Side-chain substitutions in a minibinder against a putative Pru ar allergen

The target is the putative major allergen Pru ar from Euphorbiaceae.

Target sequence: MGVLTFEKEIKTAVPQATMFKVFVLESHTLIPKILPNISIEILEGNGGPGSIKKTSFTEGGDTKYIKTKVEALDKDNFTYSYTIIGGEPWSDNIEKVCYEIKILASPDGGSICKSSSKYYPKEGCQLDEEKIKTGAEKAFGMFKAIETHLLTNPDACN

Starting binder sequence: SESPEEILERIERHIESTPEGIAMNIRKIRMLLEEIEEEAEKEGGGEKVRELLRELIATIILFIIALIRQTLKLIALIIEYIRRRRAQQ

In silico complex, binder last:
């Protein structure tokens, strides 16, 4: 059983710099303001490479979390790499997940978010693609909610 | 305890953010229209077209609401500026 690689591209009306600010540079302060059921704590470091972040999700009084390690962050090229090293719910069969994110400017002033992810199974485990798909759908839903907020509140990042 | 000068800076930032908000919404509407056009040319694309039309209508409604909200925020900031200026007299 080997590593699964997924690539995804999301086009958005939100400008490149705004996307990077909200999802990377100031995520720990901005995302909880937009989605109150989410908190992001920087457990170690300052948010740059080597930092450890904990993202918590509250649903119906139940709180789940993931821990991530920041591998690389490049403000000039709008790239961000991180590894999910722990948490719930899909960690039962998963050793780690590595993400590489690049945000490109679109000619119209919006942006394109390209992501590449690698799912590493635990020894003797098989990755459950349906659970991975469900997690991706939830992440996309969160992205859409944040996008909608930015469209309706253009001063949110000020 | 915000000074009138600080409120003026907020007013300026609020005004400066308005063109980008309008541009983002116009961009989103254009993107949806392009997707609808592409899906309408596909065999069996009718369900996706309906989904995109619902999203387009919602986007337009939310854009109008955002314009109203931004206007009300500006009015509120101007009132607060006047209030703070008068308190300094």
């Amino acid at each position: 059983m080997g590593v699964l690689t997924f690539e995804k591209e999301i086009k958005t009306a939100v400008p490149q710099a705004t996307m990077f600010k909200v999802f990377v540079l100031e995520s720990h302060t901005l995302i909880p303001k937009i989605l109150p059921n989410i908190s992001i704590e920087i457990l170690e470091g300052n948010g740059g490479p080597g930092s450890i972040k904990k993202t918590s999700f509250t649903e119906g009084g139940d709180t789940k979390y993931i821990k991530t390690k920041v591998e690389a962050l490049d403000k000039d090229n709008f790239t961000y790499s991180y590894t999910i090293i722990g948490g719930e719910p899909w960690s039962d069969n998963i050793e780690k997940v590595c993400y590489e994110i690049k945000i490109l400017a679109s000619p119209d002033g919006g942006s394109i978010c390209k992501s590449s992810s690698k799912y590493y199974p635990k020894e003797g485990c098989q990755l459950d693609e349906e659970k991975i798909k469900t997690g991706a759908e939830k992440a996309f839903g969160m992205f859409k909610a944040i996008e909608t907020h930015l469209l309706t509140n253009p001063d949110a990042c000020n | 305890s915000e000074s009138p000068e600080e409120i003026l800076e907020r007013i300026e930032r609020h005004i400066e953010s308005t063109p980008e908000g309008i541009a983002m919404n116009i961009r989103k509407i254009r993107m949806l229209l392009e997707e609808i056009e592409e899906e309408a040319e596909k065999e069996g694309g009718g369900e996706k077209v309906r989904e995109l039309l619902r999203e387009l209508i919602a986007t337009i409604i939310l854009f109008i609401i955002a314009l109203i909200r931004q206007t009300l925020k500006l009015i509120a900031l101007i009132i607060e500026y006047i209030r703070r200026r008068r308190a300094q007299q």

Every structure and effect described here comes from computational prediction, not measurement.

The S17->R/M24->A/N25->L/M31->T mutant is predicted to bind the target far less tightly than the starting design. All four positions lie on the binder's first helix. Originally, S17 rests against target D155, M24 covers target V14, P15 and P154, N25 hydrogen-bonds to the backbone of target L151, and M31 lies along target K11, T12 and A13. The mutant cannot be placed reliably on the target, and no single substitution can be blamed. We keep the starting design.

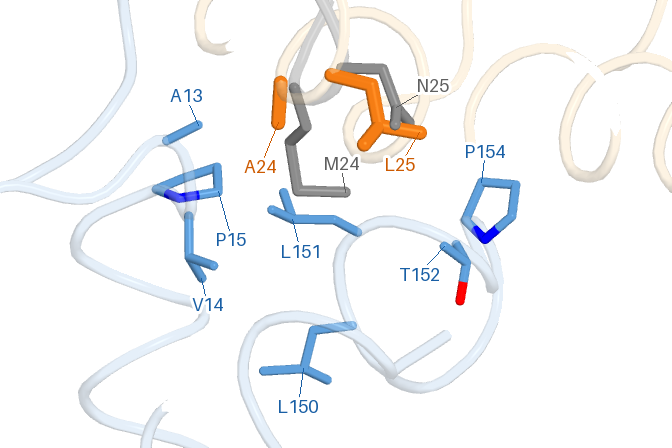
M24->A and N25->L are shown near target V14, P15, L151 and P154, with old side chains in gray, new ones in orange and target residues in blue. Only one of the repeated predictions is pictured each time, with dashes for its possible hydrogen bonds; some don't hold up in repeat predictions, and the text doesn't count them.

When you put N25->I/Q70->K into the binder, predicted affinity falls sharply. Isoleucine cannot make the side-chain hydrogen bond of N25 and only grazes target L151. On the second helix, Q70 leans on target P154, whereas K70 finds no lasting partner. Binder L62 gains contact with target L151, but binder A66 leaves target T152 and binder K73 loses its salt bridge to target D155. Either substitution could be responsible, and neither is kept.

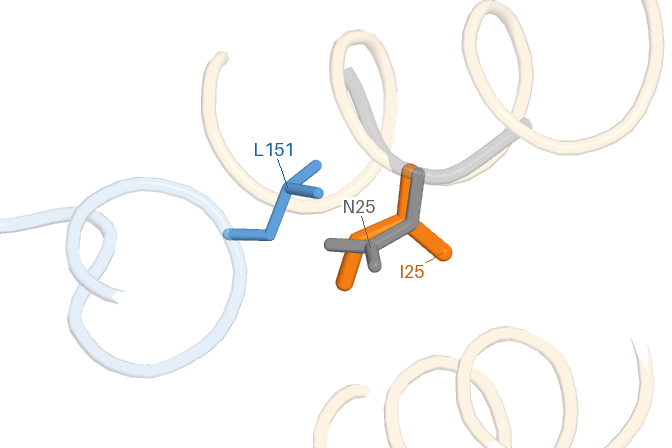
N25->I is shown beside target L151.

Predicted affinity for the M31->L/Q70->R mutant goes up. L31 still meets target K11 and T12, though it no longer reaches A13. R70 preserves the contact with target P154 and adds a salt bridge to D155, which binder K73 gives up. Elsewhere, binder K28 settles against target E147, while binder M24 loses target V14 and binder R69 loses its hydrogen bond to the backbone of target T152. Arginine plausibly suits this loop because its long stem can lie on proline while its charged tip reaches aspartate, but the two substitutions are not tested separately. Both are carried forward in the best design so far.

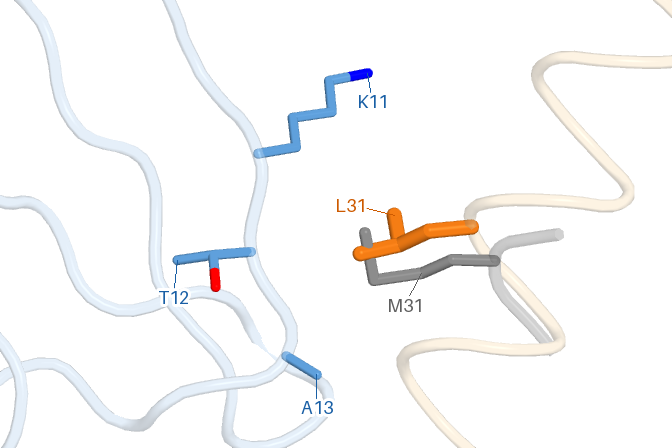
M31->L is shown with target K11, T12 and A13.

The L62->I mutant is expected to bind much less tightly than the best design so far. On the second helix, leucine and isoleucine alike only brush target T148 and T152, so the contacts do not explain the loss. Isoleucine branches closer to the backbone and may fit this helical site less well. L62 stays.

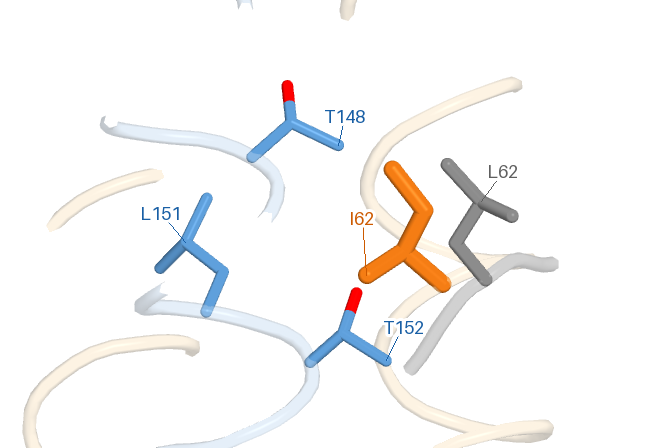
L62->I is shown near target T148, L151 and T152.

When you introduce S17->N/M24->K/L31->F/R70->K, computed affinity drops steeply. In the best design so far, S17 and R70 both meet target P154 and D155, M24 touches target P15 and P154, and L31 touches target K11 and T12. No dependable bound structure emerges for the mutant. Putting a charge against the prolines could be costly, as could the bulkier ring at position 31, but their effects cannot be separated. The mutant is set aside.

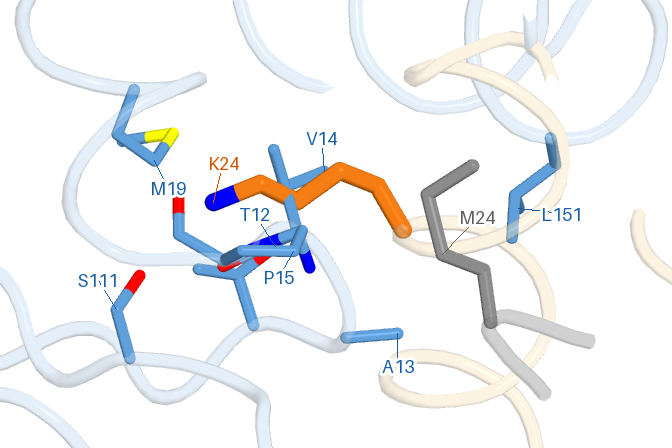
M24->K, overlaid on the earlier design's pose, is shown near target A13, V14, P15 and L151.

Predicted affinity for H14->N/L31->D goes down by a large margin. On the first helix, H14 makes only glancing contact with target D155, while L31 sits against target K11 and T12. How the mutant would dock is uncertain. An aspartate near a lysine may look attractive, but a short, charged side chain probably replaces leucine's nonpolar surface poorly. The change at position 14 may also contribute, and we keep neither.

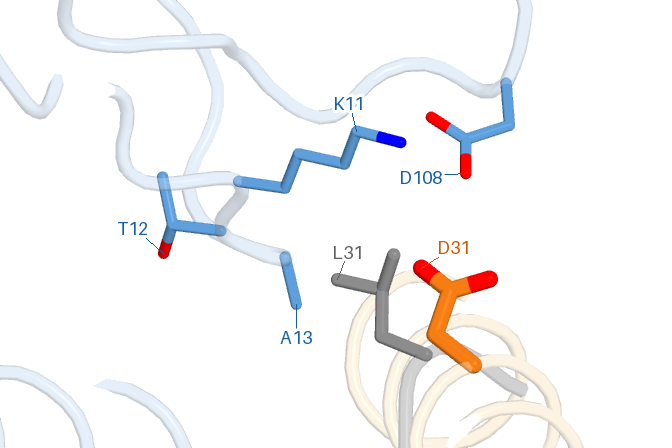
L31->D, overlaid on the earlier design's pose, is shown with target K11, T12, A13 and D108.

The N25->D mutant is modelled as binding far more weakly than the best design so far. N25 both rests on target L151 and hydrogen-bonds to its backbone, and with D25 the binder has no well-defined placement. Aspartate has nearly the same shape as asparagine, but it carries a negative charge and lacks the amide's hydrogen-bond donor. This suggests that the site favors a neutral donor, and N25 is retained.

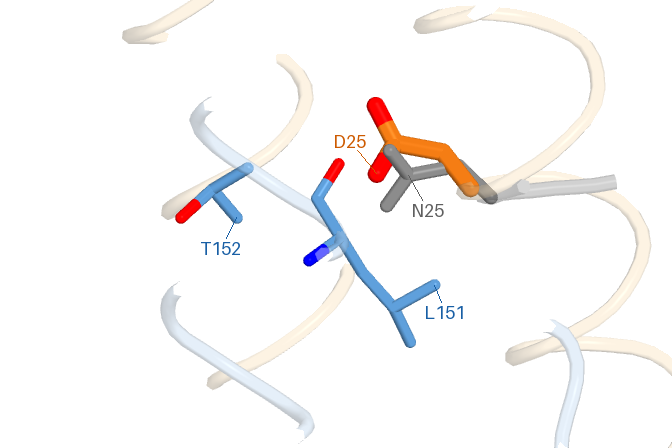
N25->D is shown beside target L151 and T152.

When you put R27->N into the binder, predicted affinity falls a long way. From the first helix, R27 lies across target A13, D108, G109 and G110, hydrogen-bonding to the backbones of A13 and D108. The mutant yields no trustworthy complex. Asparagine can also donate hydrogen bonds, but it is probably too short to span these two loops. R27 stays.

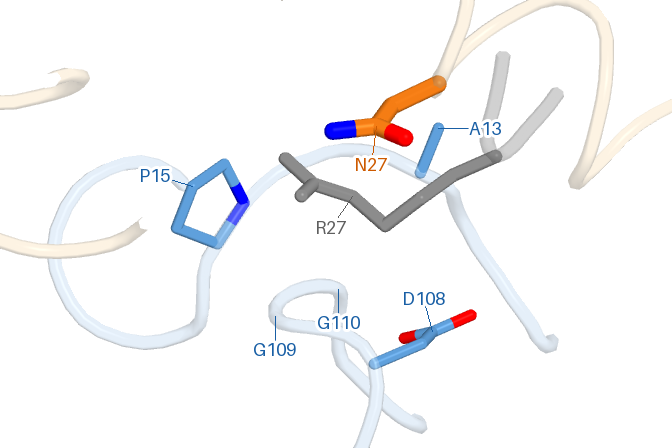
R27->N, overlaid on the earlier design's pose, is shown near target A13, D108, G109 and G110.

Computed affinity for G21->Q/A66->V goes down. On the first helix, G21 scarcely reaches target L151 and P154, whereas Q21 presses against P154. On the second, V66 meets target T152 as alanine does. Binder R69 regains its hydrogen bond to the backbone of target T152, but binder M24 shifts from target P15 and P154 to L150 and L151, and binder R70 loses its salt bridge to target D155. The added bulk seems to displace useful neighboring contacts, and both substitutions are dropped.

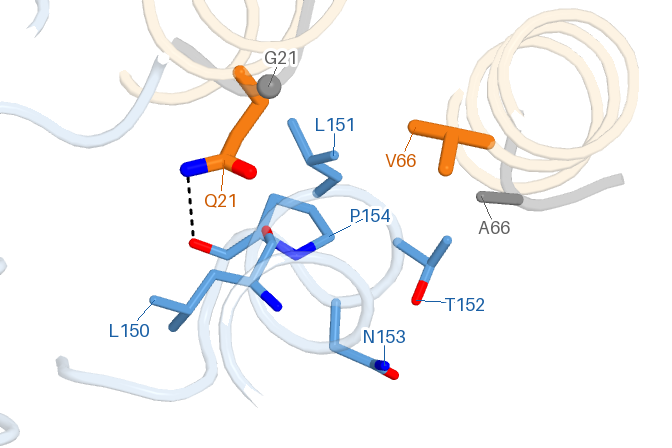
G21->Q and A66->V are shown along target residues L150 to P154.

The L62->N mutant is predicted to bind more tightly than the best design so far. Like leucine, asparagine only skims target T148 and T152. The difference appears at binder R69, which now hydrogen-bonds to target N153 and to the backbone of T152. The benefit may therefore be indirect: a small polar residue here could let the second helix settle in a way that leucine and isoleucine do not. N62 is carried forward with L31 and R70.

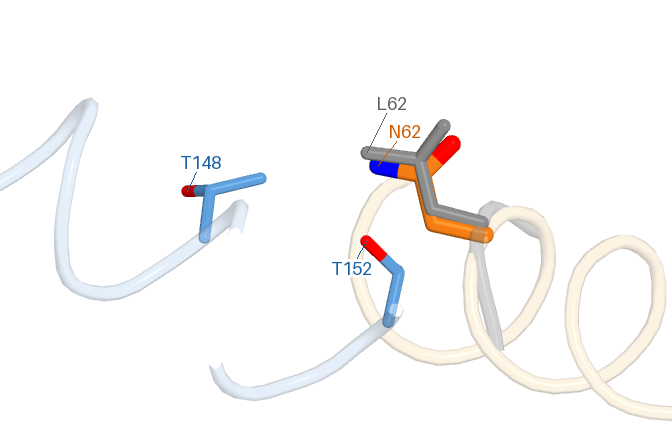
L62->N is shown with target T148 and T152.

When you introduce R70->E, expected affinity falls. Glutamate still lies on target P154, but the salt bridge to target D155 gives way to two negative charges close together. Binder M24 also loses touch with target P154. Since position 70 keeps its own packing, the charge reversal is the likely cause. We keep R70.

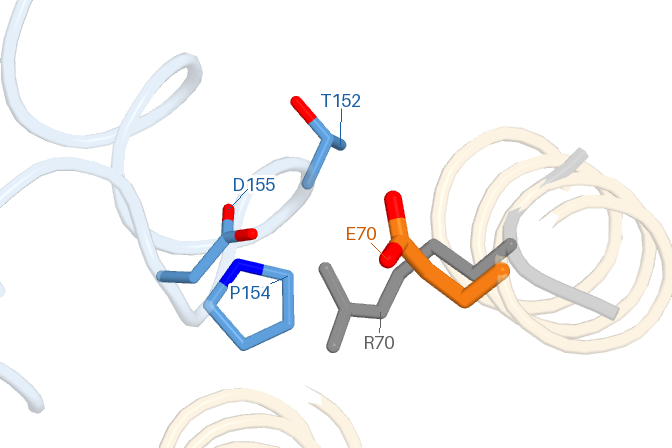
R70->E is shown near target T152, P154 and D155.

Predicted affinity for S17->A/M24->G/R27->K/R70->T goes down sharply, and the mutant's position on the target is unresolved. Glycine removes the side chain that covers target V14, P15 and P154. Lysine keeps the charge of R27 but lacks the branched head that bonds to the backbones of target A13 and D108. Threonine cannot form a salt bridge with target D155, and alanine takes away a hydroxyl near that same residue. Any of these losses could matter, and none of the substitutions is kept.

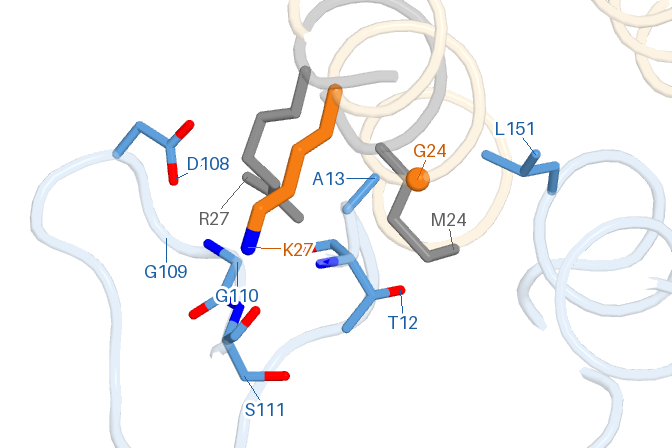
R27->K and M24->G, overlaid on the earlier design's pose, are shown near target A13, D108, G109, G110 and L151.

The L31->K mutant is expected to bind far less tightly than the best design so far. L31 lies against target K11 and T12 on a strand, and with lysine there is no convincing bound arrangement. Repulsion from target K11 is possible. However, the mutant containing D31 also fares badly, so a simpler inference is that this patch prefers a nonpolar side chain to either charge. K31 is not adopted.

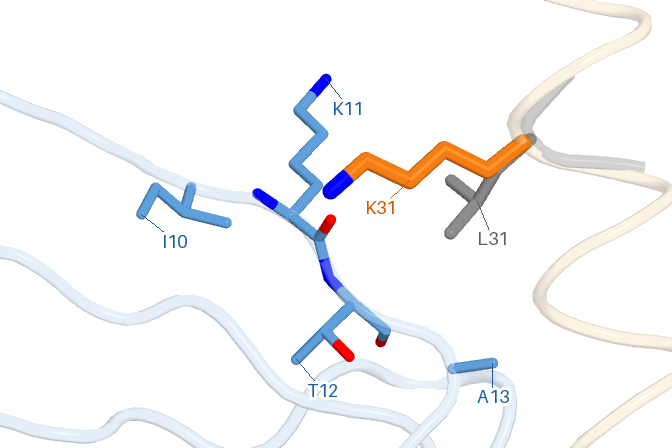
L31->K, overlaid on the earlier design's pose, is shown with target I10, K11, T12 and A13.

When you put P19->I/A23->K/R30->K/L31->M into the binder, predicted affinity rises. The restored M31 reaches target A13 as well as K11 and T12. Positions 19, 23 and 30, all on the first helix, make no persistent contact with the target before or after. Some packing is lost, between binder S17 and target P154, binder R27 and target G110, and binder K28 and target E147. Methionine's reach may help, and replacing proline may steady the helix, but neither effect is isolated. All four substitutions enter the best design so far.

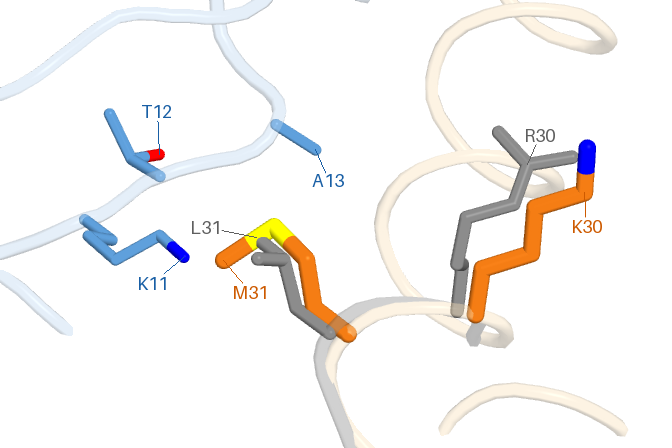
L31->M and R30->K are shown with target K11, T12 and A13.

Modelled affinity for the N25->L mutant goes down. Leucine loses the hydrogen bond to the backbone of target L151 and makes only faint contact with that residue. Binder R27 recovers its contact with target G110, and binder E55 is no longer close to the like charge of target E147, but these changes apparently do not compensate. As with D25, the missing amide is the likely problem, and N25 stays.

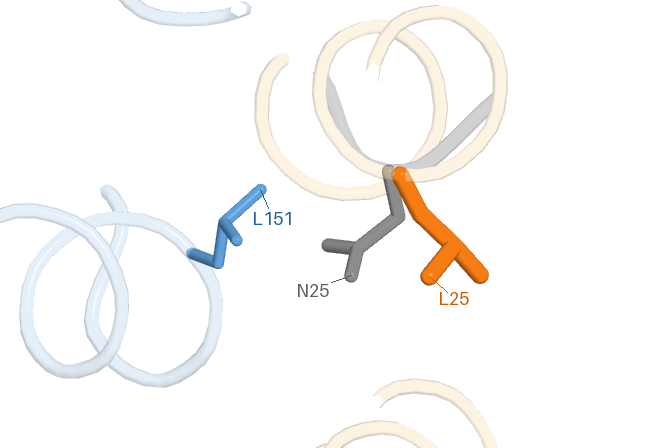
N25->L is shown beside target L151.

The G21->N/N25->D/R69->Q/R70->K mutant is predicted to bind far more weakly than the best design so far, and no reliable interface emerges. It adds a side chain near target L151 and P154 and replaces both R69, which hydrogen-bonds to target T152 and N153, and R70, which pairs with target D155. N25->D is very damaging on its own in an earlier design and could be enough here, though the others may add to the loss. The mutant is discarded.

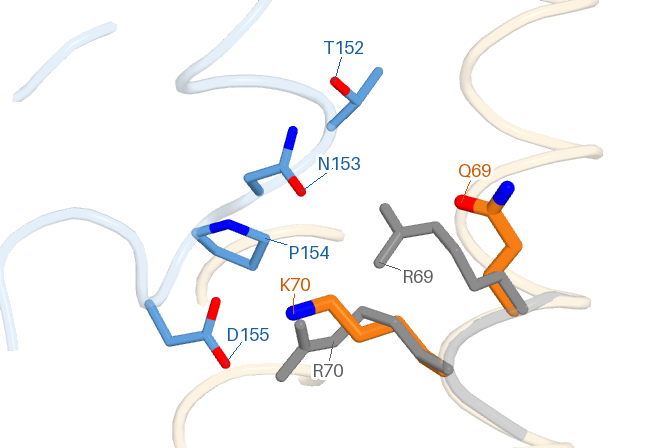
R70->K and R69->Q, overlaid on the earlier design's pose, are shown along target residues T152 to D155.

The best design overall is therefore P19->I/A23->K/R30->K/L62->N/Q70->R relative to the start, with position 31 back at methionine. Its interface is modelled with confidence, and it is predicted to bind far more tightly than the starting design.

Final binder sequence: SESPEEILERIERHIESTIEGIKMNIRKIKMLLEEIEEEAEKEGGGEKVRELLRELIATIINFIIALIRRTLKLIALIIEYIRRRRAQQ

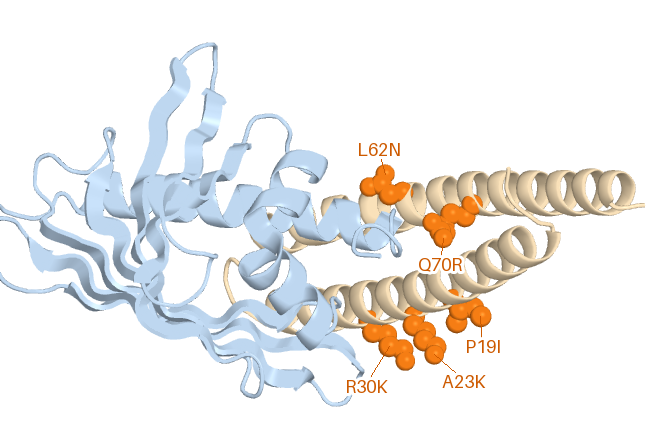
The whole final complex is shown with the target in pale blue, the binder in pale orange and the side chains that differ from the start as orange spheres.

On the binder's first helix, the predictions favor nonpolar packing combined with hydrogen bonds to the target's backbone. Single substitutions support a neutral amide at position 25 for target L151, a long arginine at 27 for target A13 and D108, and a nonpolar residue at 31, where methionine and leucine both fit against target K11 and T12. Methionine at 24 covers target V14, P15 and P154, although it is only ever changed alongside other positions.

On the second helix, the predictions favor arginine at 70 for target P154 and D155, and asparagine at 62, which accompanies hydrogen bonds from binder R69 to target T152 and N153. The salt bridges from binder K28 to target E147 and binder E55 to target K144 are present in the final design but untested. The choices that the predictions discourage are acidic or hydrophobic residues at binder position 25, a short side chain at 27, charge at 31, isoleucine at 62, negative charge at 70, and added bulk at 21 and 66 together.